Designing a nanobody against a gibberellin regulated protein

The surface this nanobody covers on its target, a gibberellin regulated protein from Malvaceae, is mostly loop with some helix. It presents a tryptophan, a tyrosine, a hydrophobic patch and several positively charged side chains. All structures and binding effects described here are computed, and none has been measured.

Target sequence: MVEAEKKDCASKCAFRCSKSWKPKMCNKTCNTCCQRCNDGCVPPGPTANRDVCTCYAQMKTHGNRYKCP

Starting nanobody: QVQLVESGGSLVQPGGSLRLSCAASGRTDSLDSIGWFRQAPGKEREFVAAIELFVQTINYADSAKGRFTLSRDNTKNTVYLQMNSLKPDDTAVYYCAASVKESDIRRVEDYAYWGQGTQVTVSS

The two are predicted to dock like this:
């Protein structure tokens, strides 16, 4: 069963990625990040500051750049 | 396979403002970052500002912070550099550049595609 918080990841990520130049990849990665974090937090909208979502914001790539859009 | 076209360079007085545009075309879905560099006569090309397209993080050189704003058009493959409070030291050819792989967005060497440049001259 998908919990309500994890079900909300799809909606939150659709809004976060609505102005992305790479919308398919943005949605995929955003959902992975949202589900990996217990709080299910996604910055609210395409221009929101990532720092409102601490767990989401702290994930990094091998190149030490932000992982989550 | 990516073309970058800059526009908006002009002669302005100190304290003035300009908005530079960079229109990207071709296989823009392969790009990692788009940024602005500048080169003054007798100097090396230097980083001004760039955006990481996937995560939408914007980085500024220290000389640009507080005066320049990078933005993008959500309906076009266009990036803008709004330059305010211009000083004679900002006089340079401004280049738009794009990279295709995750790397250091401040490094000239990491950018594969370059525009032709647009001249900005700040003079009284």
């Amino acid at each position: 069963m998908v919990e309500a918080e994890k079900k909300d990841c799809a909606s939150k990520c659709a809004f976060r990625c609505s102005k992305s130049w790479k919308p398919k990849m943005c949605n995929k990665t955003c959902n992975t990040c949202c589900q990996r974090c217990n709080d299910g937090c996604v910055p609210p909208g395409p221009t929101a500051n990532r720092d409102v979502c601490t767990c989401y914001a702290q994930m990094k790539t091998h190149g030490n750049r932000y992982k989550c859009p | 396979q990516v073309q970058l076209v800059e526009s908006g360079g002009s002669l302005v007085q100190p304290g003035g403002s300009l908005r530079l545009s960079c229109a990207a075309s071709g296989r823009t879905d392969s790009l990692d970052s788009i940024g602005w560099f500048r080169q003054a006569p007798g100097k090396e090309r230097e980083f001004v500002a760039a955006i990481e397209l996937f995560v939408q993080t914007i980085n500024y050189a220290d000389s640009a912070k507080g005066r320049f704003t990078l933005s993008r058009d959500n309906t076009k493959n266009t990036v803008y550099l709004q330059m305010n409070s211009l000083k004679p030291d900002d006089t340079a050819v401004y280049y738009c550049a794009a990279s295709v792989k995750e790397s250091d967005i401040r490094r000239v060497e990491d950018y594969a595609y370059w525009g032709q440049g647009t001249q900005v001259t700040v003079s009284s």

Residues are numbered sequentially along each chain, without an antibody numbering scheme, and mutations are always in the binder. At the start, binder I34, L53 and several framework residues surround target W21. In CDR2, F54 lies against the target's helical M25, C26 and T29, while V55 and T57 meet target Y66. Binder D32, E52 and E102 form salt bridges with target R65. This design is the first lead.

1. Swapped into the current lead, L to D at position 31, L to W at position 53 and S to Q at position 103 are predicted to impair binding. In the lead, the backbones of L31 (CDR1) and S103 (CDR3) hydrogen-bond to target K22 and R65, and L53 touches target W21. The mutant cannot be placed reliably, so its contacts are unknown. Tryptophan may crowd W21, but no mutation can be singled out. The lead stays.

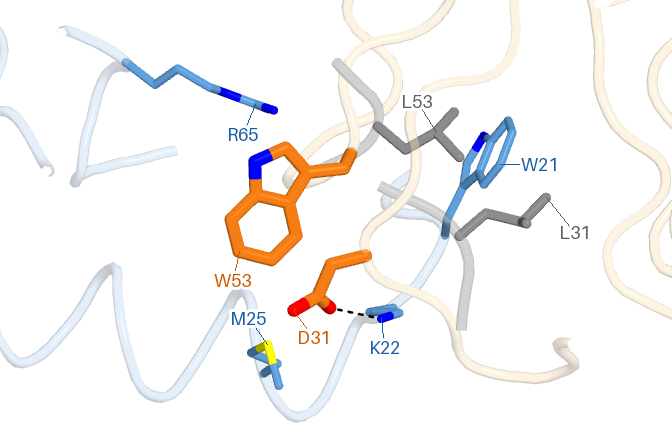
L to W at 53 and L to D at 31 near target W21, K22, M25 and R65, with old side chains gray, new ones orange and target residues blue. Throughout, dashed lines are the polar contacts of just the one model drawn; the text counts only contacts that most of the models share.

2. Once F to L at position 54, V to P at position 55 and R to L at position 106 are in the sequence, predicted affinity is higher. L54 keeps target M25 and C26 but gives up T29 and P69. P55 keeps the backbone hydrogen bond to target R50 and the packing on Y66, also losing P69. Position 106, in CDR3, has no lasting contact either way, and binder R72 loses its bond to the target K19 backbone. These losses do not explain the gain. All three mutations carry forward.

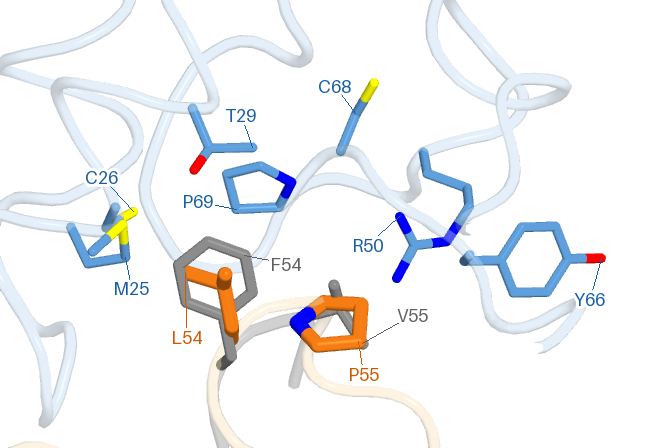
F to L at 54 and V to P at 55, with target M25, C26, T29, R50, Y66 and P69.

3. With D to F at position 29 and P to F at position 55, modelled binding weakens sharply. D29, in CDR1, had a backbone hydrogen bond to target K22, and P55 sat against target R50 and Y66. No trustworthy complex emerges. Either ring could be too bulky, or the lost negative charge could matter on this basic surface. Neither mutation is kept.

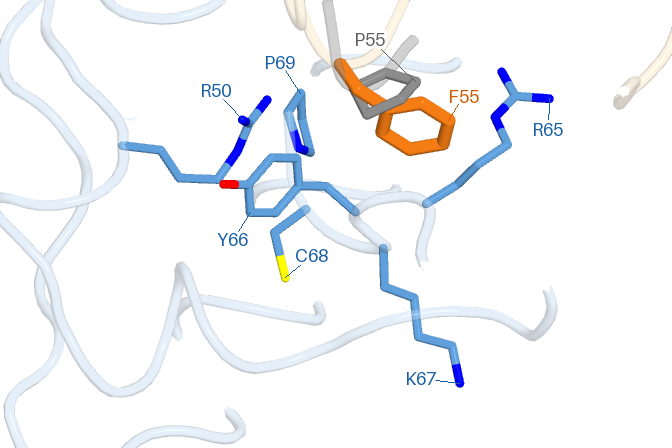
P to F at 55, with target R50, Y66 and P69.

4. If T replaces P at position 55, binding is expected to go up substantially. Threonine keeps the bond to target R50 and the packing on Y66. Around it, binder L54 reaches target P69, Q56 hydrogen-bonds to the target P46 backbone, and T28 meets target W21. Proline restricts backbone geometry, so replacing it plausibly lets CDR2 settle more closely. This design becomes the lead.

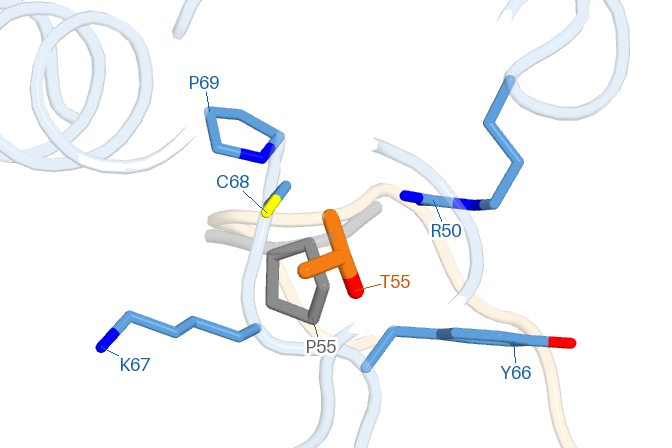
P to T at 55, with target R50, Y66 and P69.

5. Binding with T to V at position 28 and T to V at position 57 is predicted to improve. Position 28, in CDR1, still packs against target W21, and position 57 against target Y66. Each mutation trades a hydroxyl for a methyl without changing shape, which probably suits an aromatic neighbour. Their shares of the gain are not separated, and both join the lead.

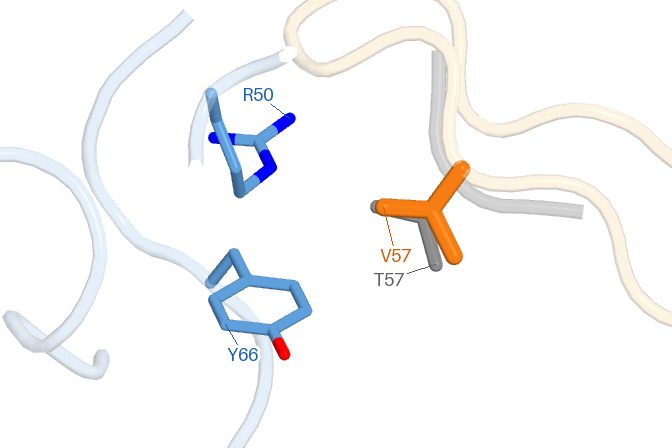
T to V at 57, with target R50 and Y66.

6. Introduced into the current lead, D to E at position 29, S to P at position 99 and I to V at position 105 impair computed binding. E29 retains the backbone bond to target K22, and the two CDR3 positions make no sustained contact before or after. Yet binder T55 leaves target Y66, and E102 loses its hydrogen bond to target T61. An indirect shift of the loops, perhaps from the proline, could be responsible. The lead is unchanged.

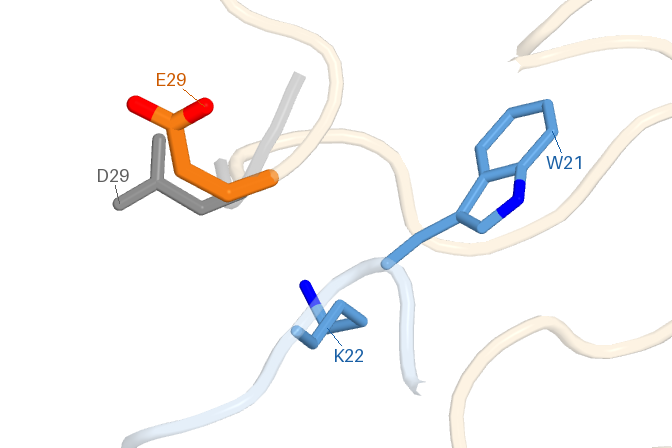
D to E at 29, with target W21 and K22.

7. Once L to W at position 53 and L to Y at position 54 are in place, predicted affinity is much lower. The leucines had covered target W21, M25, C26 and P69, whereas the mutant has no dependable placement. Two large neighbouring rings may not fit, although position 54 did accommodate phenylalanine at the start. Both leucines stay.

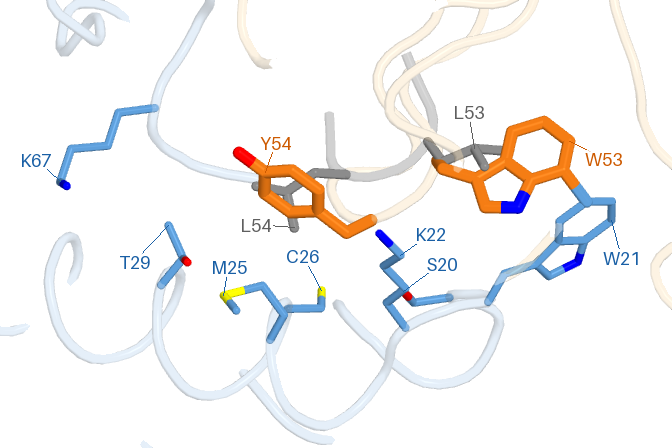
L to Y at 54 and L to W at 53, with target W21, K22, M25 and C26.

8. With V to N at position 28 and L to Q at position 31, predicted binding weakens greatly. Q31 preserves the backbone bond to target K22, but N28 comes away from target W21, and binder R27 contacts that tryptophan instead. Binder N77 also leaves W21, while E52 loses its packing on target R65 and E102 its bond to target T61. Polar replacements seem to rearrange CDR1 at a cost to the wider interface. Both are dropped.

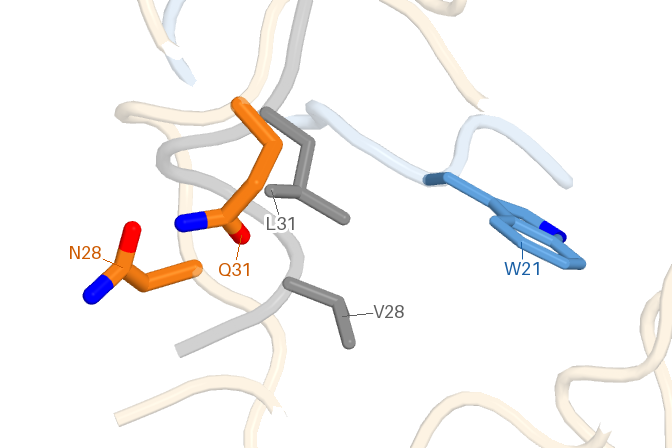
L to Q at 31 and V to N at 28, with target W21.

9. If V to T at position 28 and D to N at position 110 are applied, binding is expected to stay about flat. T28 only grazes target W21, where valine packed against it, and position 110 in CDR3 has no stable contact in either form. This hints that V57 supplied more of the gain in design 5, though N110 could mask a loss. The lead stays.

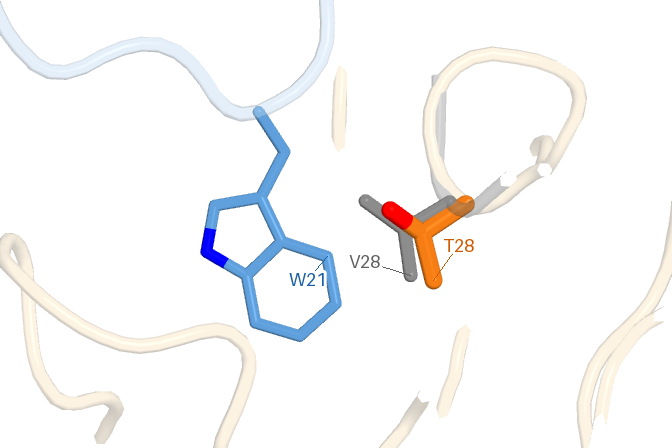
V to T at 28, with target W21.

10. Binding with Q to M at position 56 and S to M at position 103 roughly holds in the model. M56 loses glutamine's hydrogen bond to the target P46 backbone, and M103 just brushes target R65, to which the serine's backbone was bonded. Those bonds appear dispensable, unless the methionines compensate in some unseen way. Neither mutation is adopted.

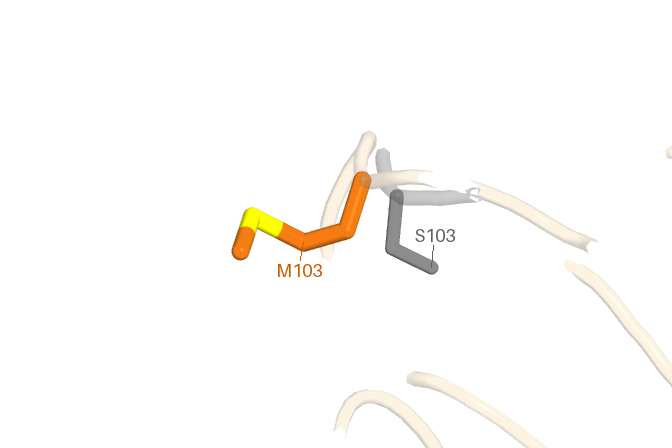
S to M at 103, with no target residue near enough to draw.

11. Swapped into the current lead, S to N at position 33 and L to I at position 54 are predicted to impair binding severely. N33, in CDR1, loses serine's faint contact with target R65. I54 keeps target M25 but exchanges C26 and P69 for K22. Binder V28 leaves target W21, and R65 of the target loses its salt bridge with D32 and its packing with E52. Either mutation could be shifting the binder, and the lead stands.

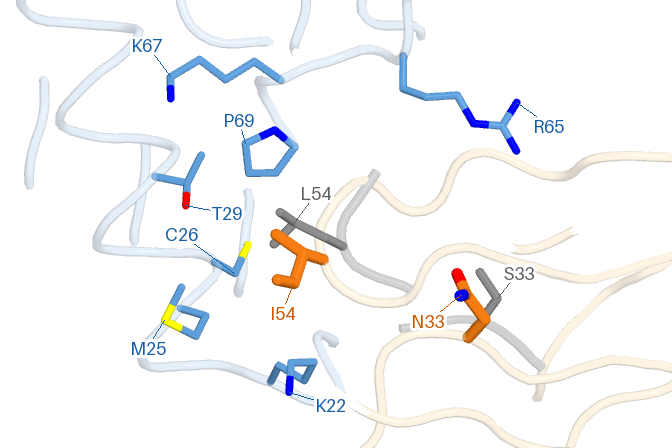
L to I at 54 and S to N at 33, with target K22, M25, C26, R65 and P69.

12. Once T to S at position 55 is in the sequence, expected affinity is lower. Serine still contacts target R50 and Y66, and binder V57 gains R50. However, binder L54 loses target P69, Q56 its bond to P46, and R72 its packing on W21. Threonine's extra methyl probably helps hold CDR2 in position, so threonine stays.

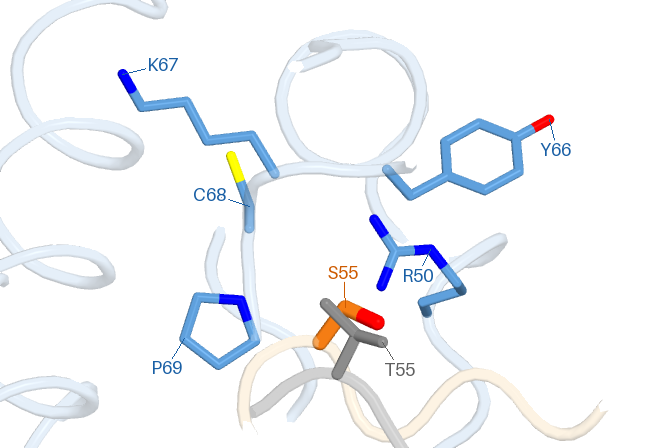
T to S at 55, with target R50, Y66 and P69.

13. With S to T at position 30, L to E at position 53 and L to I at position 54, modelled binding weakens drastically. S30, in CDR1, had only skimmed target K22, while the leucines covered target W21 and the M25 patch. No reliable arrangement is found for the mutant. A charge beside W21 may be costly, but I54 is also suspect. All three are discarded.

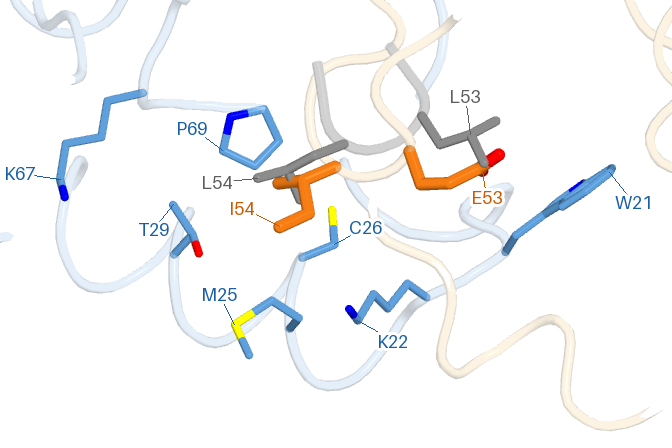
L to I at 54 and L to E at 53, with target W21, K22, M25, C26 and P69.

14. If L to F at position 31 is applied, predicted binding stays essentially flat. The hydrogen bond to target K22 persists, as it did with glutamine. It comes from the binder's backbone, which likely explains why a larger side chain adds nothing. The lead keeps leucine.

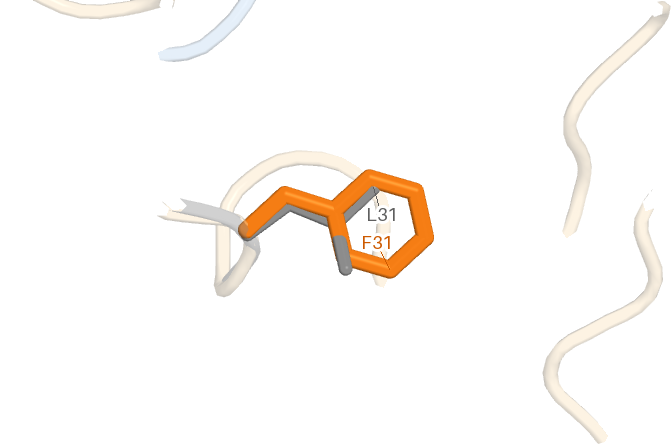
L to F at 31, with no target residue within drawing range.

15. Binding with L to A at position 53 is computed to hold about level. Alanine no longer reaches target W21 and touches target K22 instead. Other binder residues surround the tryptophan, which may make leucine's contribution expendable. With no gain, the lead is unchanged.

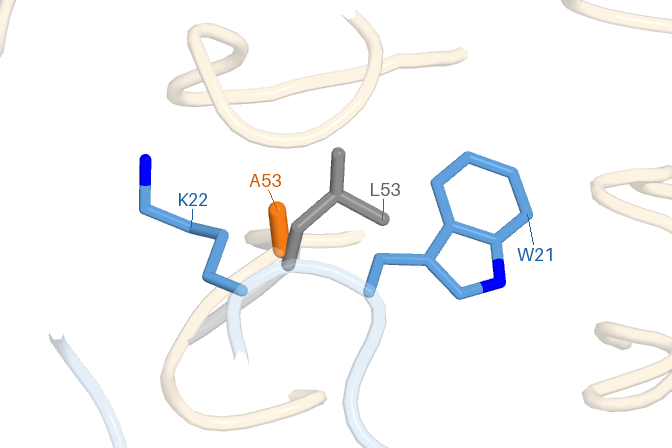
L to A at 53, with target W21 and K22.

16. Made in the current lead, the mutation L to I at position 54 strongly impairs predicted binding. As in design 11, isoleucine contacts target K22 and M25 and abandons C26 and P69. Binder T55 moves from target Y66 to P69, and Q56 loses its bond to target P46. Isoleucine branches next to the backbone, unlike leucine and phenylalanine, so shape is the likely problem. This mutation alone could account for designs 11 and 13. Leucine stays.

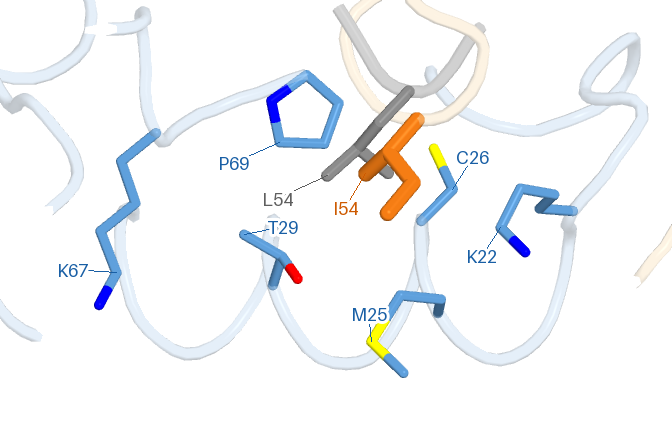
L to I at 54, with target K22, M25, C26 and P69.

17. Once E to D at position 52, L to V at position 53 and T to H at position 55 are in the sequence, predicted affinity is lower. The shorter D52 keeps its salt bridge to target R65 but no longer packs there. V53 adds target K22 to W21, and H55 keeps its contacts and adds hydrogen bonds to the backbone of target Y66 and K67. Binder L31 gains target W21, and L54 gains K22. However, binder E102 loses its salt bridge to R65, and R72 its bond to the K19 backbone, which the lead had recovered. Poorer engagement of R65 may outweigh the gains. The lead stays.

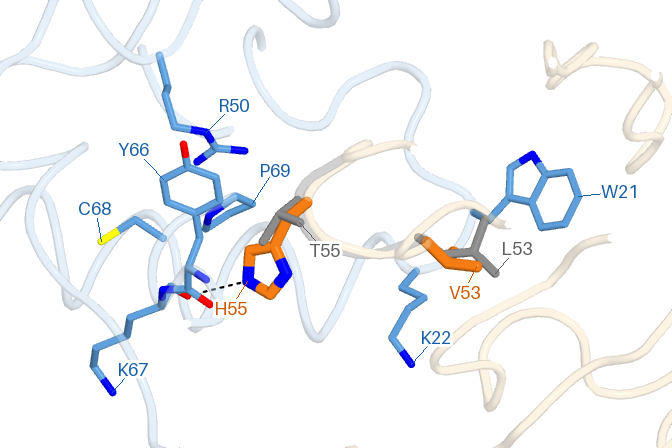
T to H at 55 and L to V at 53, with target W21, K22, R50, Y66 and K67.

The best overall is design 5, which has a confidently modelled interface and is predicted to bind far better than the start. It carries V28, L54, T55, V57 and L106.

Final nanobody: QVQLVESGGSLVQPGGSLRLSCAASGRVDSLDSIGWFRQAPGKEREFVAAIELLTQVINYADSAKGRFTLSRDNTKNTVYLQMNSLKPDDTAVYYCAASVKESDILRVEDYAYWGQGTQVTVSS

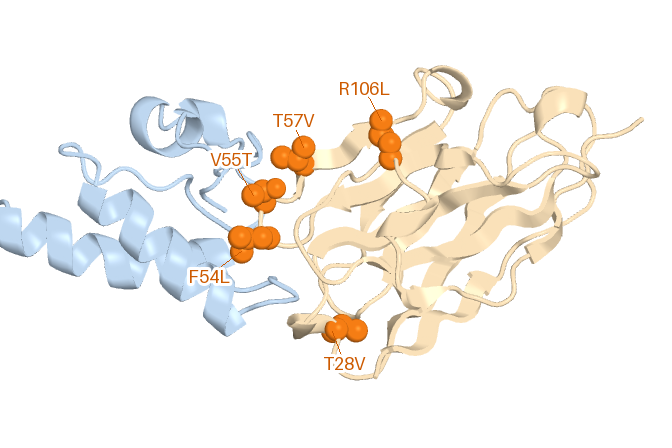
The final complex, with the target pale blue, the binder pale orange and side chains that differ from the start as orange spheres.

The predictions favor a binder that encloses target W21, here with A24, V28, I34, L53, R72, N77 and V79, and meets target R65 with acidic side chains at 32, 52 and 102. The backbone at binder positions 29 and 31 holds target K22, and position 31 accepts leucine or phenylalanine.

The clearest preferences lie in CDR2. Position 54 favors leucine against target M25, C26 and P69, and isoleucine should be avoided. Position 55 favors threonine over proline or serine beside target R50 and Y66, and valine appears to suit position 57. Position 53 tolerates alanine. Tryptophan or glutamate at 53, tyrosine at 54, phenylalanine at 55 and asparagine at 28 all call for caution, though each fared poorly only in combination with other mutations.